# Side-chain swaps in a minibinder against PemK

How does a small protein grip a surface that mixes acidic side chains, exposed backbone and small nonpolar patches? Polar groups need partners to replace the water they lose, while nonpolar ones need a close fit. That is the problem at this helix-and-loop site on the growth inhibitor PemK from Eubacteriales.

Target sequence: MMNFSQGDIIKISNLKDAMLVVSKNEFIKKTGVFHVCPLLENYAEGPLHIKVRGVKDTSGTAICEQLKLIDPSARSCKRIDRVPYHMIMNVSDAIQGIFEYD

Starting minibinder, 65 residues: MSPEKRLYYRHLLRRGRRVLRAELSAGRTFEEAWEAFERSVALNPGAAAQFTREELREILEEAAQ

In silico complex, binder last:
Amino acid sequence: MMNFSQGDIIKISNLKDAMLVVSKNEFIKKTGVFHVCPLLENYAEGPLHIKVRGVKDTSGTAICEQLKLIDPSARSCKRIDRVPYHMIMNVSDAIQGIFEYD
Amino acid sequence: MSPEKRLYYRHLLRRGRRVLRAELSAGRTFEEAWEAFERSVALNPGAAAQFTREELREILEEAAQ
């Protein structure tokens, strides 16, 4: 069974956009599922739209509003790259901002 | 403050609290935490572009309250 980790950039079958895995590793291990944000090319950065670049030069803008739950046992997923940790921090800040108490 | 800047402000306030907690619990000074915060913010260019250095200092000071 393939192992996915926070910071992985993946392709999911039948979905056009690459996806960034944003869930923490302990959550993924305990639940077997993870959350992703799509990476869109040529999208302007903003407080909820975080530019990222993987170590193999996969690039895009993480659209943090489009957070999705993925079950890798139900969908074919392939790891293609991963991002440096500070980019996950930036993405996480944005996601937390969406769910912050008023 | 614009809505965009306000969202970045909230991101940086959270970041500042986290940096302060880590640095101070490790026995470092507030000024050392400031330097770490400044480096951390620089790694988010979109956020860094929204604030002057003085404003970033004020954010970290607020995070310390």

Each trial makes one or more swaps in the running best and is compared with it. All structures and outcomes here are computed, with no affinity measurements behind them.

## Trial 1: Y8R

Can arginine replace Tyr8 in the binder's first helix?

Result: The variant is predicted to bind far worse. Tyr8 lies against target Gly46 and Pro47 and hydrogen-bonds to that glycine's backbone. With arginine, no reliable pose emerges, suggesting that this loop suits an aromatic ring better than a flexible, charged chain.

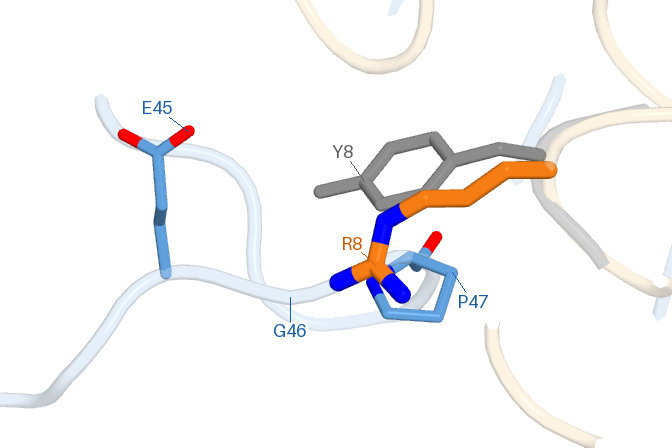
Y8R laid onto the earlier pose, with the old side chain gray, the new one orange, and target Glu45, Gly46 and Pro47 blue. Here and below, any dashes link polar atoms that lie close in one sampled model; the description keeps to bonds found in a majority of the models.

## Trial 2: H11Q

What does glutamine do in place of His11, a turn along the same helix?

Result: Computed binding goes up, and H11Q is kept. Glutamine preserves the hydrogen bond to target Pro47's backbone and the contacts with target Asp93 and Ala94, but no longer rests against the proline. These contacts do not explain the gain.

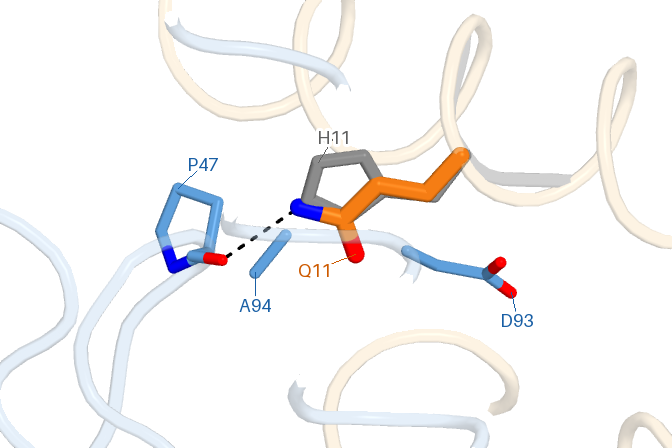
H11Q beside target Pro47, Asp93 and Ala94.

## Trial 3: L7Q

How does glutamine fare at Leu7 in the first helix?

Result: The swap is predicted to diminish binding. Both side chains touch target Pro47, but a polar amide is probably a poorer partner for its hydrocarbon ring.

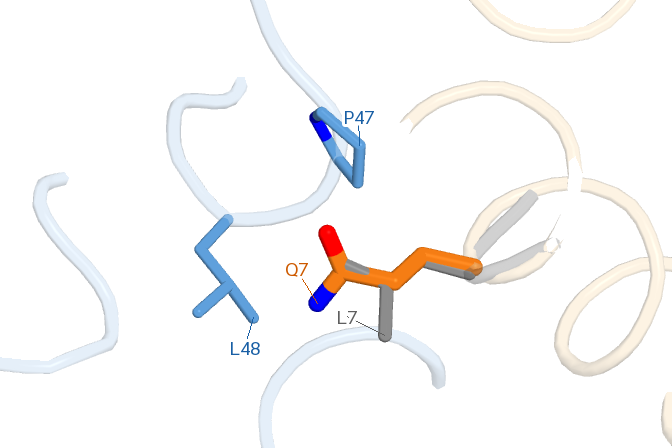
L7Q beside target Pro47 and Leu48.

## Trial 4: R15T

What if the first helix's Arg15 becomes threonine?

Result: This variant is expected to be a weaker binder. Arginine touches target Met89, hydrogen-bonds to Asn90 and forms a salt bridge with Asp93, whereas threonine only hydrogen-bonds to Asp93. Binder Arg18 picks up Met89 and Asn90, and binder Ser40 also engages Asn90 as Leu43 and Asn44 release it. The rearrangement apparently cannot make up for the lost charge pair.

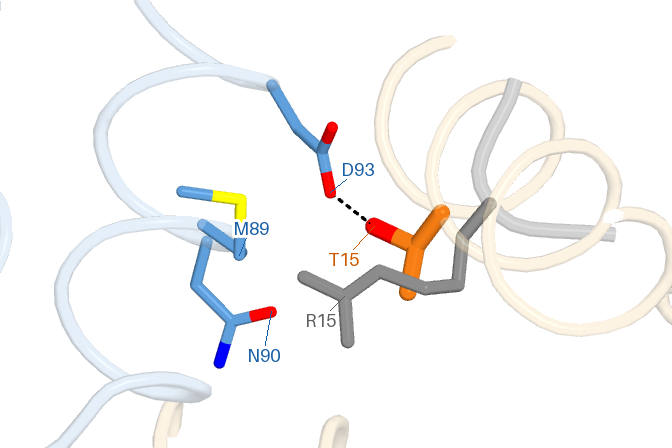
R15T beside target Met89, Asn90 and Asp93.

## Trial 5: R14K+N44R

What follows from lysine at first-helix position 14 and arginine at binder loop position 44?

Result: Computed binding goes down sharply. Beforehand, Arg14 touches target Gln96 and pairs with Glu100, while Asn44 meets target Asn90. The variant cannot be placed with confidence, and either swap could be responsible.

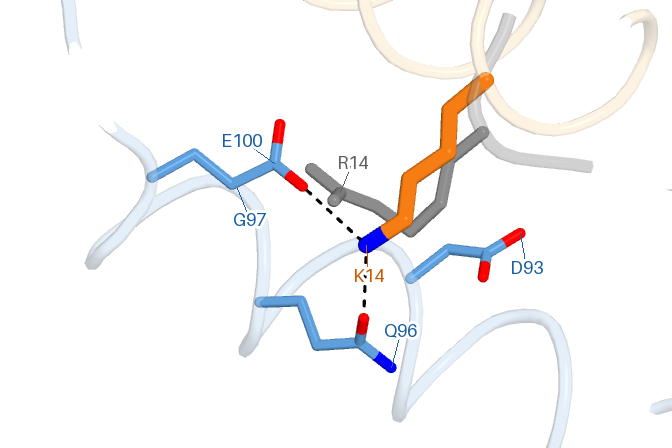
R14K with target Asp93, Gln96, Gly97 and Glu100.

## Trial 6: L43Y

Does tyrosine suit position 43 in the binder's second helix?

Result: It is inferior by the score. Like leucine, it leans on target His86 and hydrogen-bonds through its backbone to Asn90. Binder Arg15 even adds a bond to target Met89's backbone, so the contacts leave the decline unexplained.

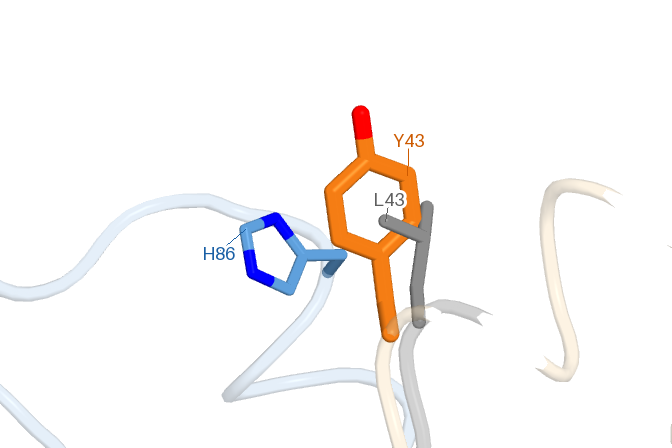
L43Y beside target His86.

## Trial 7: E4D+N44F

How about a shorter acid in the first helix and an aromatic ring in the binder's loop?

Result: The pair is predicted to boost binding and joins H11Q in the running best. Asp4 touches target Pro47 as glutamate does. Phe44 retains target Asn90 and also reaches Ile50, while binder Arg15 gains a hydrogen bond to target Met89's backbone. Covering the nonpolar isoleucine plausibly helps, though neither swap is tested alone.

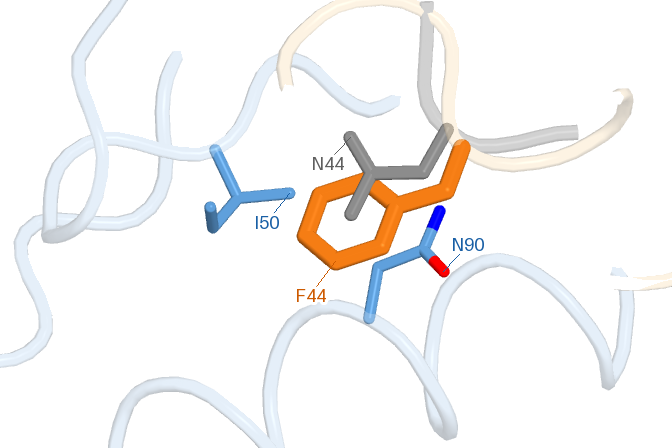
N44F beside target Ile50 and Asn90.

## Trial 8: Y8R

Does arginine at position 8 behave differently in the updated binder?

Result: Again, the variant is expected to be a much weaker binder. Tyrosine's hold on target Gly46 and Pro47 gives way to an uncertain pose, so the preference seems to persist across backgrounds.

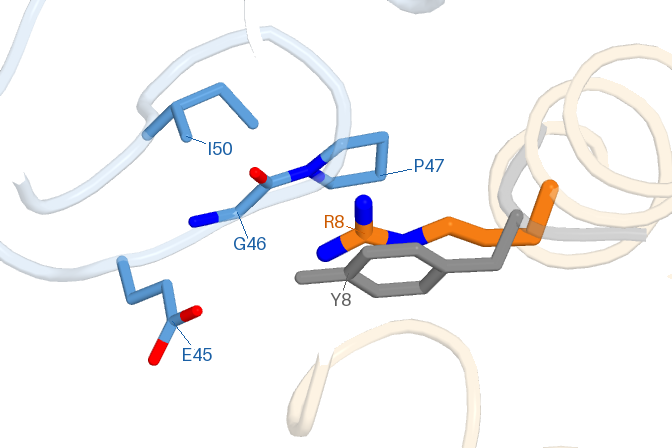
Y8R with target Glu45, Gly46, Pro47 and Ile50.

## Trial 9: Q11H+G46A

What happens when histidine returns to position 11 and the binder's own Gly46, in its third helix, becomes alanine?

Result: The design is predicted to bind better, and both swaps carry forward. Histidine makes the same contacts as glutamine with target Pro47, Asp93 and Ala94. Alanine settles against target Glu45, which glycine only grazes, and generally steadies helices too. Since glutamine is preferred in trial 2, alanine may supply the gain, but no variant isolates it.

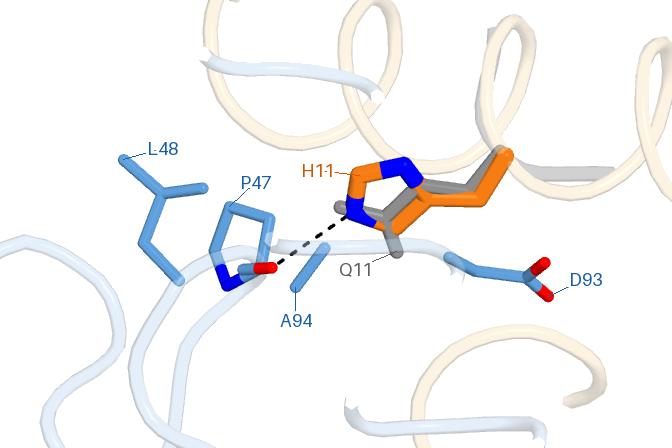
Q11H beside target Pro47, Leu48, Asp93 and Ala94.

## Trial 10: L43K+F44Y

Can neighboring binder positions 43 and 44 take lysine and tyrosine?

Result: The combination is far inferior by the score. Position 43 still meets target His86 and Asn90, and position 44 still meets Ile50 and Asn90, so the contacts offer no explanation. Partly burying a new charge or hydroxyl is one possible cost.

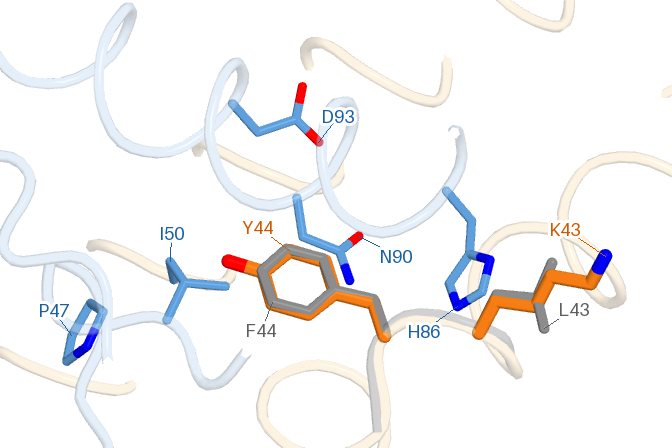
L43K+F44Y with target Pro47, Ile50, His86, Asn90 and Asp93.

## Trial 11: Y8D+L43G

What do aspartate in the first helix and glycine in the second bring?

Result: They are predicted to diminish binding greatly. The swaps remove the ring lying on target Gly46 and Pro47 and the side chain touching target His86, and no dependable pose remains. Both positions also resist earlier single swaps, so both may contribute.

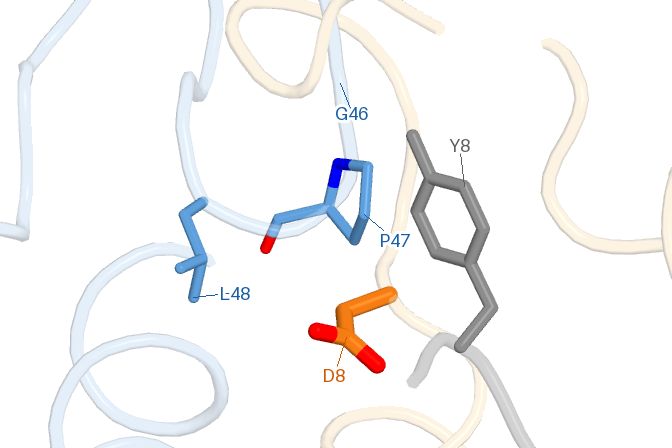
Y8D laid onto the earlier pose, near target Gly46, Pro47 and Leu48.

## Trial 12: R10K+F44Q

How does the binder respond to lysine at first-helix position 10 and glutamine at loop position 44?

Result: Computed binding goes down steeply. In the running best, Arg10 forms a salt bridge with target Glu100, and Phe44 covers target Ile50 and Asn90. The variant's placement is uncertain. Lysine keeps the charge, making the lost ring a tempting explanation, but the effects cannot be separated.

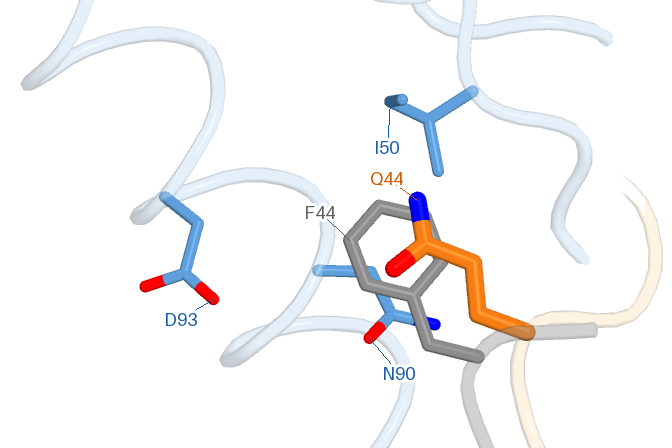
F44Q with target Ile50, Asn90 and Asp93.

## Trial 13: H11V+R14Q

Can valine and glutamine stand in for His11 and Arg14 on the first helix?

Result: This design is predicted to bind much worse. Valine touches target Asp93 but loses Ala94 and the hydrogen bond to Pro47, which its side chain cannot make. Gln14 finds no lasting partner, giving up arginine's bond to target Asp93's backbone, contact with Gln96 and salt bridge with Glu100. Losing these polar links probably matters.

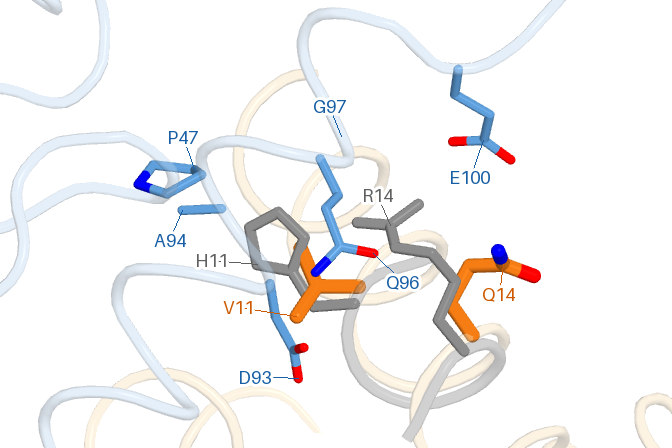
H11V+R14Q with target Pro47, Asp93, Ala94, Gln96 and Glu100.

## Trial 14: Y8R+R15A

What if the first helix gains an arginine at position 8 and trades the one at 15 for alanine?

Result: A far weaker binder is expected. Tyrosine's fit to the target loop goes, along with the arginine spanning target Met89, Asn90 and Asp93, and the pose becomes unreliable. Y8R alone has a similar outcome, so alanine's share is unknown.

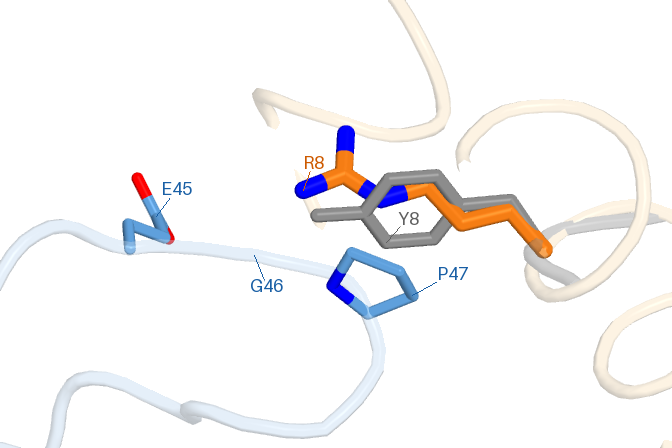
Y8R near target Glu45, Gly46 and Pro47.

## Trial 15: H11N+L43T

How do smaller polar residues fare at positions 11 and 43, in the first and second helices?

Result: By the score, the variant is far inferior. Asn11 keeps target Asp93 but loses Ala94 and the bond to Pro47's backbone, perhaps because it lacks the reach of histidine or glutamine. Thr43 preserves leucine's contacts with target His86 and Asn90, though it may still carry a cost.

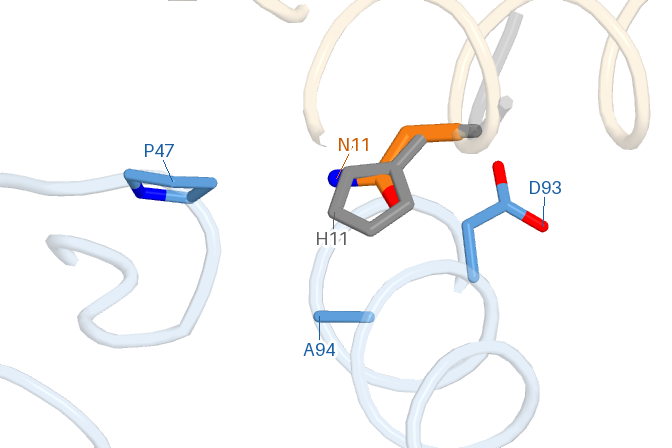
H11N beside target Pro47, Asp93 and Ala94.

## Trial 16: L7M+R14Y

What comes of methionine at position 7 and tyrosine at 14 in the first helix?

Result: The pair is predicted to bind worse. Met7 keeps target Pro47 and adds Leu48. Tyr14 lies across target Asp93, Gln96, Gly97 and Glu100 and hydrogen-bonds to that glutamate, but arginine's salt bridge and bond to Asp93's backbone are gone. Broader contact may not repay those losses.

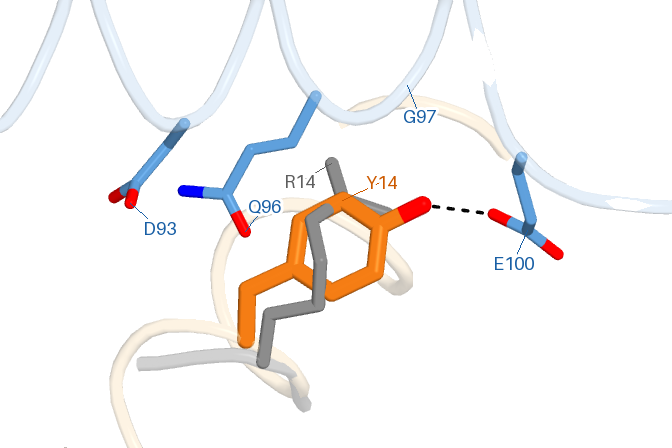
R14Y beside target Asp93, Gln96, Gly97 and Glu100.

## The overall best

The design from trial 9 ranks highest and is predicted to bind far better than the start. It carries E4D+N44F+G46A, with position 11 back at histidine, and its modelled interface is confident.

Final sequence: MSPDKRLYYRHLLRRGRRVLRAELSAGRTFEEAWEAFERSVALFPAAAAQFTREELREILEEAAQ

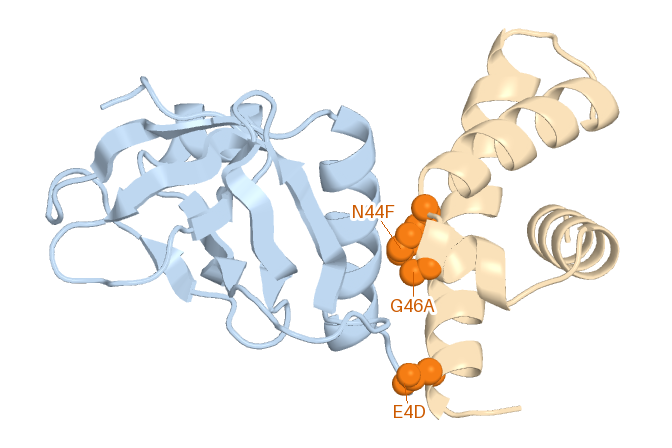
The final complex, with the target pale blue, the binder pale orange and the side chains changed by E4D+N44F+G46A as orange spheres.

## What PemK wants from a binder

Around target Pro47, the predictions favor tyrosine at binder position 8, nonpolar leucine at 7, and histidine or glutamine at 11 to reach the loop's backbone. Along the target helix, they favor arginines at binder positions 14 and 15, pairing with target Glu100 and Asp93 respectively. In the best design, binder Arg10 also pairs with Glu100, and Arg18 hydrogen-bonds to target Gln96.

Beyond the first helix, the favored side chains are nonpolar: Leu43 against target His86, Phe44 against target Ile50 and Ala46 against target Glu45. Support for Phe44 and Ala46, as for binder Asp4, comes only from paired swaps.

The predictions discourage putting a charge in place of Tyr8, trading away the salt-bridging arginines, or adding polarity at binder positions 7 and 43. Several variants keep their contacts or gain more and still rank lower, so a side chain's chemistry appears to matter even when it touches the same partners.